# Mutating a nanobody against a LytTR family regulator

The target is a LytTR family transcriptional regulator from Emticicia, possibly a single domain of it.

Target sequence: MKTIRISKKDISPQEILYLESQGNYTMVYLNGNRKTLSSRTLQIFEEKLKDYNFFRVNRSHIVNFAAIEWLSTSCKDMCILLKSAEQFSISRRRRKLLSNIKR

Starting nanobody (VHH): QVQLQESGGGLVQPGGSLRLSCAASGSISSISMMGWYRQTPGNQRELVATIVSDGIIFYADSLKGRFTISRENAENTVYLQMNSLKPEDTAIYYCKYGVRANRYKYRPYWGQGTQVTVSS

Computed backbone of the complex, before any changes:
Amino acid sequence: MKTIRISKKDISPQEILYLESQGNYTMVYLNGNRKTLSSRTLQIFEEKLKDYNFFRVNRSHIVNFAAIEWLSTSCKDMCILLKSAEQFSISRRRRKLLSNIKR
Amino acid sequence: QVQLQESGGGLVQPGGSLRLSCAASGSISSISMMGWYRQTPGNQRELVATIVSDGIIFYADSLKGRFTISRENAENTVYLQMNSLKPEDTAIYYCKYGVRANRYKYRPYWGQGTQVTVSS
């Protein structure tokens, strides 16, 4: 059982739905409508989560692949829909990376 | 402030059809996705169908081609045509509009729901 340390809590990556940059902080959204705020940047989380199926989809968001309901790299806008109904764009640079991984 | 008004729900016999509609009013710039979800007692709300502003449509696999989503751009209205209804389609149906909140994220707006009941 692997966990990562976030704000003095040990959190399983499987509990994380997505992460969102909020100024100098990162909000970590968890299953069960829970969330925790971290003083670490998205870049640090991208490195901490590199061995799990998490993807930096735009400048402000990292998304858990397991939380995705629908993803399209060909749409112009609103390209990711989570099972929890949140929606995100994919930056142009990230579209190619996601296409290679996803399909 | 976006307000969503659903209509078209009701009681129908198995094999019947219903057409749900959802109209948005208020200040409604930058609508990027319209969709339908449903919820049965004791279960999480599930996606039924969605249509993105560029025309891409997605249906949940469980519908087996019985439902058709469509939209009327001029009136910001989304429809769900439900054919060959079965008792397991009984649920509260919600419309959802995604409105751009910023460059990266969209804010969901939900209707209040309309009951669809399929019983013999």

The site is mostly strand, including target Y18, E20, N58, E69, W70, L81 and A85 to F88, with loop residues such as S60, C75, D77, M78 and S89. Numbering runs sequentially along each chain, without an antibody scheme. Nothing here is measured: the structures are predictions, and every binding outcome is inferred from them.

Each mutant is made from and compared with the working design, the best so far.

## 1. Y106R

In CDR3, Y106 lies against target D77, M78, Q87 and F88, hydrogen bonds to D77 and pairs backbones with Q87. Arginine is predicted to impair binding severely. The mutant cannot be placed reliably on the target. Although arginine could complement D77, it probably cannot replace the ring's broad packing surface.

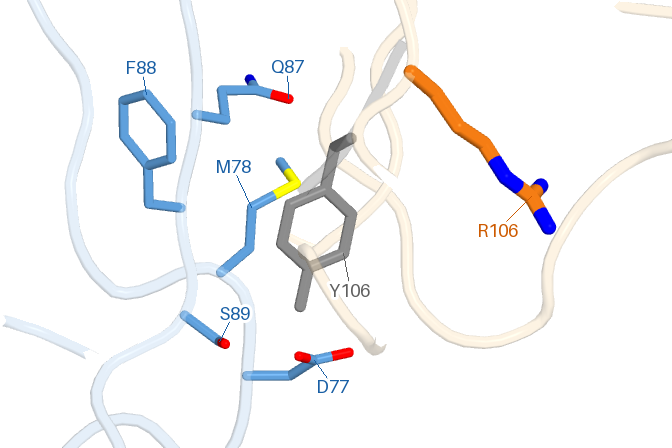
Y106R overlaid on the earlier pose, with the old side chain gray, the new one orange and target D77, M78, Q87, F88 and S89 blue. Here and below, any dashes link polar atoms that lie close in one sampled model; the discussion ignores those that don't recur across predictions.

## 2. R100Y

R100, also in CDR3, forms a salt bridge with target D77. With tyrosine, predicted affinity is much lower. No dependable binding arrangement emerges, plausibly because a neutral ring cannot supply the charge pairing.

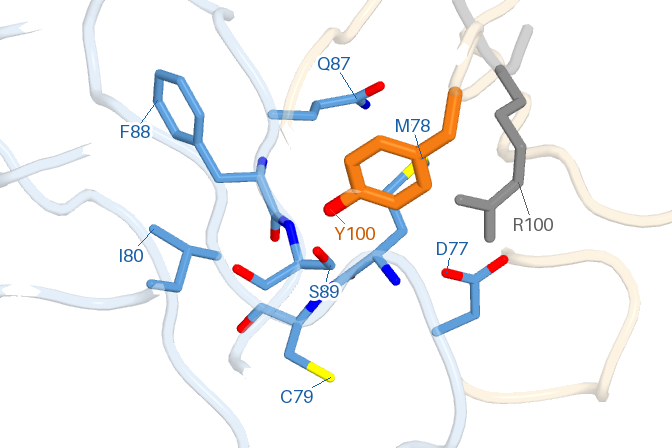
R100Y overlaid on the earlier pose, near target D77 to I80 and Q87 to S89.

## 3. S32L

CDR1 residue S32 rests against target M78. Leucine makes predicted binding far weaker. The nanobody's placement becomes uncertain. Leucine generally suits a methionine neighbor, so the difficulty may be its size.

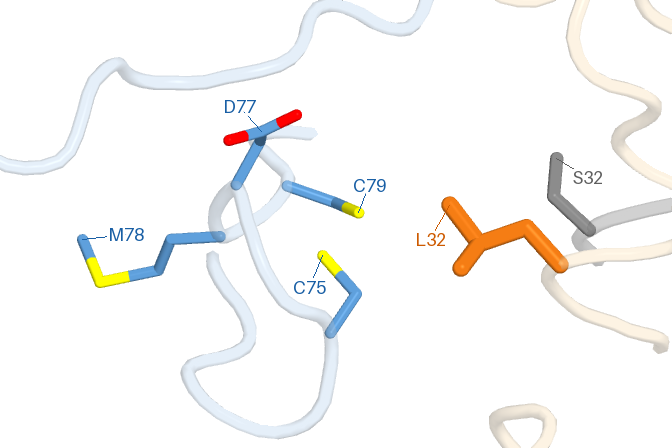
S32L beside target C75, D77, M78 and C79.

## 4. Y104D

Y104 in CDR3 covers target N58, R59 and S60, and its backbone hydrogen bonds to that of S89. Aspartate is predicted to improve binding, and Y104D enters the working design.

D104 keeps the N58 contact and backbone pairing while adding hydrogen bonds to target S60 and S89. A carboxylate accepts bonds readily from serine hydroxyls, which may explain the gain. Elsewhere, binder Y37 reaches target A85, while binder Y106 loses target F88.

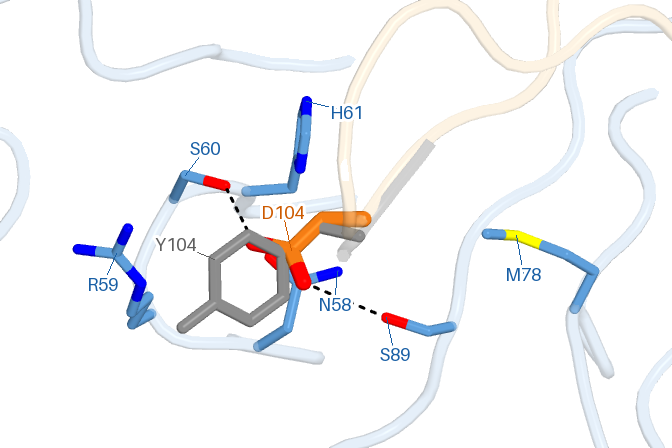
Y104D with target N58 to H61, M78 and S89.

## 5. R100I

Binder R100 still pairs with target D77. Replacing it with isoleucine is predicted to diminish binding sharply, and leaves no trustworthy model of the complex. Aromatic and aliphatic replacements fare alike, pointing to the lost salt bridge as the likely cause.

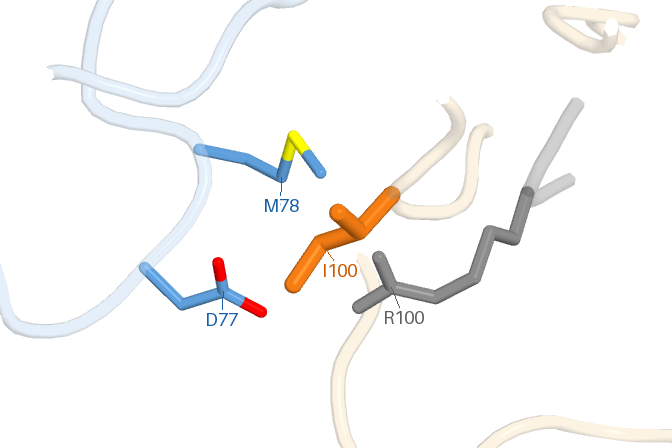
R100I overlaid on the earlier pose, beside target D77 and M78.

## 6. F58K

The nanobody's F58, in CDR2, contacts target E69 and W70. Predicted affinity is higher with lysine, so F58K is carried forward.

K58 still leans on W70, and binder T50 now meets that ring too. Lysine's methylene chain can lie along an indole, and its charge may suit the nearby E69, although no salt bridge appears.

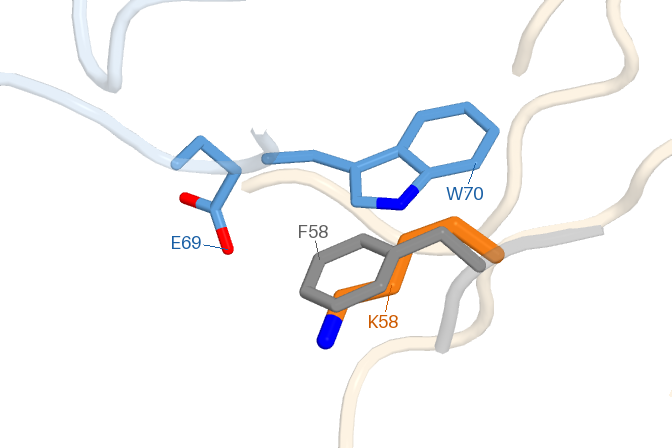
F58K next to target E69 and W70.

## 7. M33N

M33 in CDR1 touches target W70, L81 and Q87. Asparagine is predicted to boost binding, and M33N joins the working design.

N33 only grazes Q87, and the nanobody shifts. Binder V52 gains contact with target L81 and a backbone hydrogen bond to Q87, while binder K96 loses its bond to target A85. The smaller side chain may help indirectly by letting CDR2 settle differently.

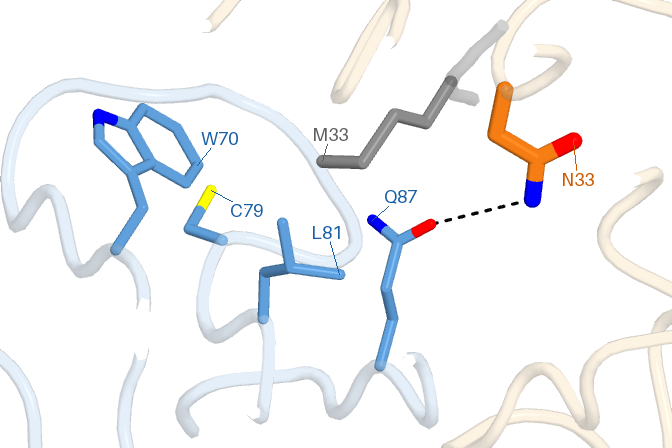
M33N among target W70, C79, L81 and Q87.

## 8. G98A

G98 in CDR3 has no lasting contact with the target. Predicted binding is weaker with alanine. A98 brushes target Q87, while binder V52 loses its links to L81 and Q87, and binder I56 leaves target C75. Even a methyl group here may disturb how the loops sit.

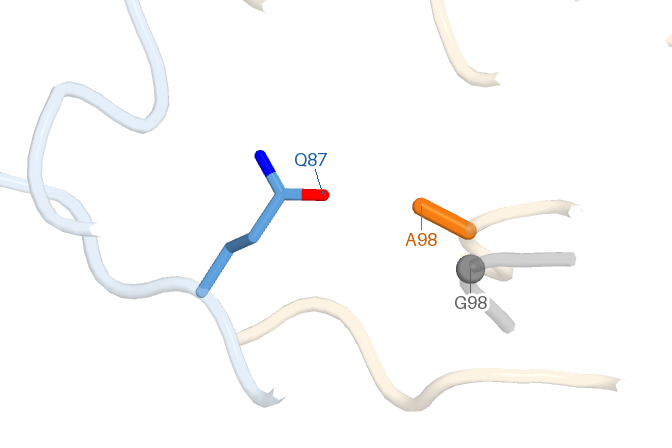
G98A beside target Q87.

## 9. D54P

In the working design, CDR2 residue D54 makes no consistent target contact. Proline lowers predicted affinity. P54 also stays clear of the target, but neighboring V52 loses target L81. Proline's restricted backbone may reshape the loop.

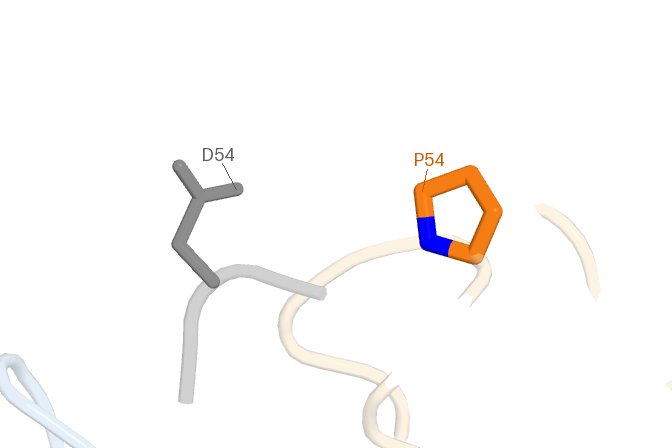
D54P with the earlier binder overlaid on the new pose and no target residue close enough to draw.

## 10. P108V

P108, late in CDR3, sits against target A85 and E86. Valine is predicted to impair binding greatly. V108 contacts target Q87 instead, and CDR2 loses its V52 links to target L81 and Q87 and its I56 contact with C75. Proline may hold a bend that positions the wider interface.

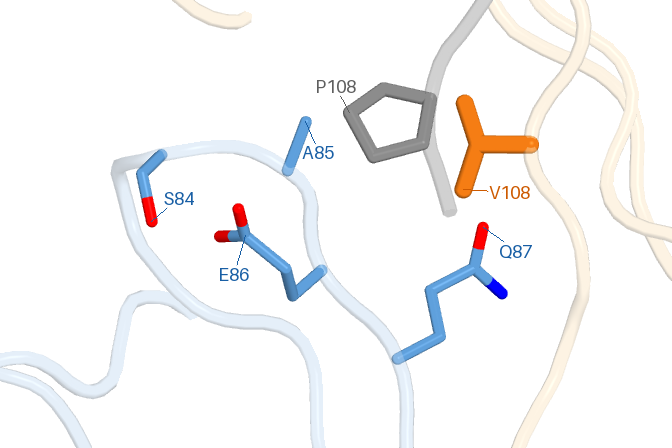
P108V along target S84, A85, E86 and Q87.

## 11. D104Y

Binder D104 touches target N58 and hydrogen bonds to S89 through both side chain and backbone. Restoring tyrosine leaves predicted binding essentially unchanged, and the working design keeps aspartate.

Y104 again covers target N58, R59 and S60, with the backbone pairing intact. Aspartate's earlier advantage thus seems to depend on context, which now includes F58K and M33N.

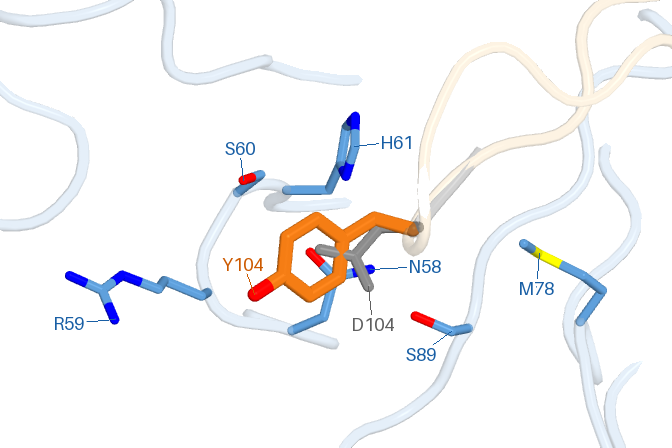
D104Y with target N58 to H61, M78 and S89.

## 12. P108G

Here glycine replaces the binder proline that meets target A85 and E86. Predicted affinity is lower. G108 holds no steady contact, and the same V52 and I56 contacts disappear as with valine. Binder S32 and S53 gain hydrogen bonds to target D77, apparently too little to offset the loss of proline's packing and rigidity.

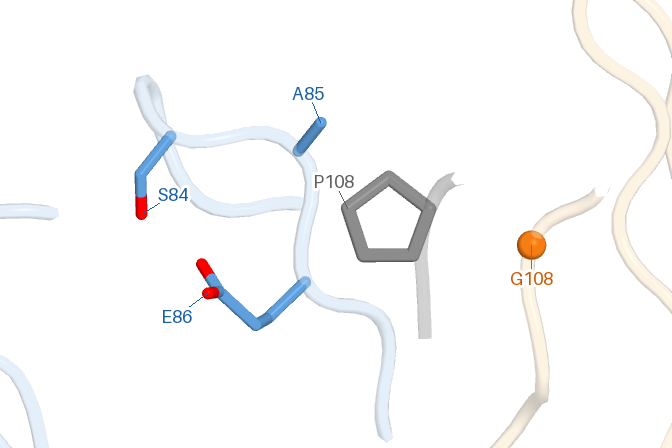
P108G beside target S84, A85 and E86.

## 13. T50Y

T50 in CDR2 makes only glancing contact with target L81. With tyrosine, predicted binding is much weaker.

Y50 presses against target W70 and L81 and hydrogen bonds to Q87. However, the nanobody moves, separating its V52 from target L81 and Q87 and its I56 from C75. The large ring probably gains its contacts at its neighbors' expense.

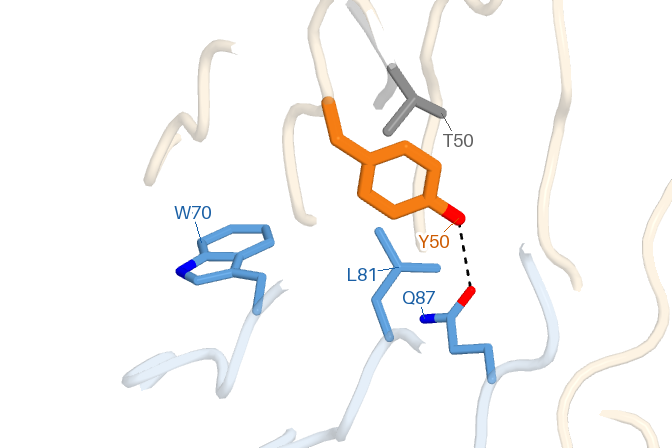
T50Y among target W70, L81 and Q87.

## 14. P108E

Glutamate takes the place of binder P108, which rests on target A85 and E86. The mutation is predicted to diminish binding severely. No reliable arrangement is found. Losing proline is the likely problem shared with valine and glycine, and repulsion from E86 may add to it.

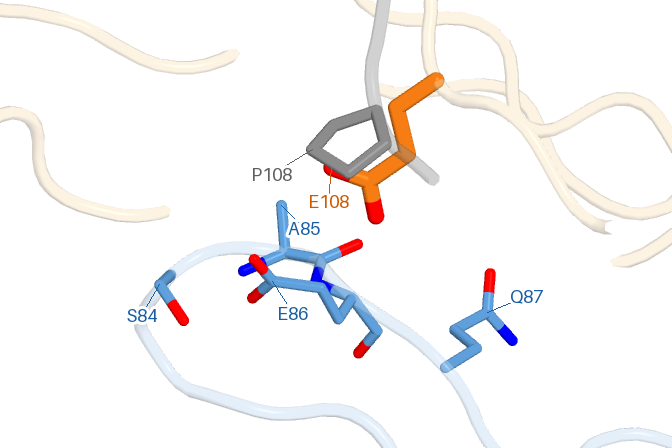
P108E overlaid on the earlier pose, along target S84 to Q87.

## 15. N102Y

N102 in CDR3 lightly contacts target E20 and M78. Tyrosine is predicted to impair binding. Y102 merely skims target E20 and S21, and these marginal contacts do not explain the result.

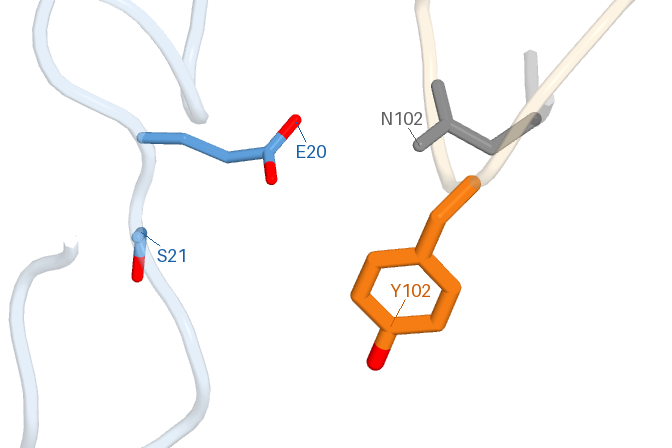
N102Y near target E20 and S21.

## 16. V52Y

V52 in CDR2 nestles against target W70 and L81, with its backbone hydrogen bonded to Q87. Predicted affinity is far lower with tyrosine. The complex cannot be modelled with confidence, perhaps because the ring is too large for the space valine fills.

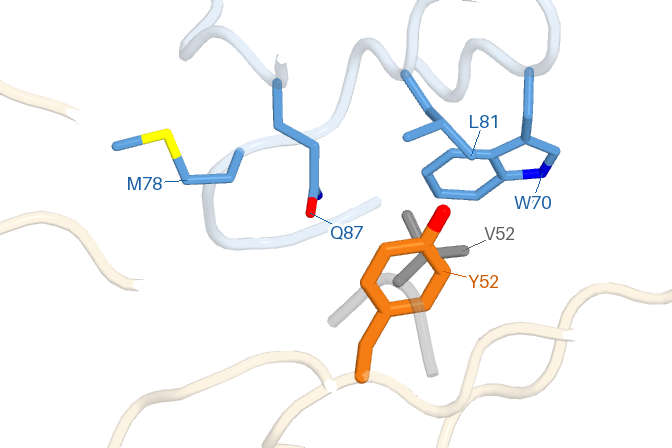
V52Y overlaid on the earlier pose, with target W70, M78, L81 and Q87.

## The final design and what the target wants

The best design carries M33N, F58K and Y104D, and its predicted binding is far stronger than that of the starting nanobody.

Final sequence: QVQLQESGGGLVQPGGSLRLSCAASGSISSISNMGWYRQTPGNQRELVATIVSDGIIKYADSLKGRFTISRENAENTVYLQMNSLKPEDTAIYYCKYGVRANRDKYRPYWGQGTQVTVSS

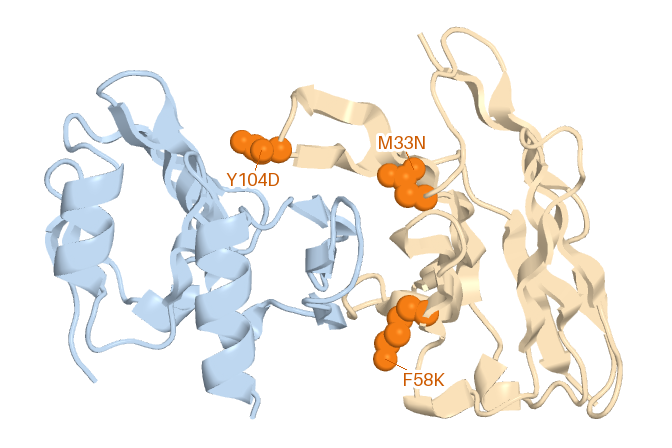
The whole final complex, with the target pale blue, the binder pale orange and side chains that differ from the start as orange spheres.

In this confidently modelled interface, CDR3 runs along target A85 to S89, with binder residues 104 and 106 pairing backbones with S89 and Q87. The predictions favor arginine at 100 opposite target D77, tyrosine at 106 over M78 and Q87, and proline at 108 against A85 and E86. Position 104 accepts aspartate or tyrosine in the final context. Binder K105 adds a salt bridge to target E20 and contacts Y18 and F88, while framework Y37 and W110 meet target A85, though these positions are untested.

Around target W70, the predictions favor a compact hydrophobic valine at binder position 52, with I56 alongside, lysine over phenylalanine at 58, and asparagine over methionine at 33. They disfavor the larger side chains tried at binder positions 32, 50, 52, 98 and 102, proline at 54, arginine at 106, and losing either the charge at 100 or the proline at 108.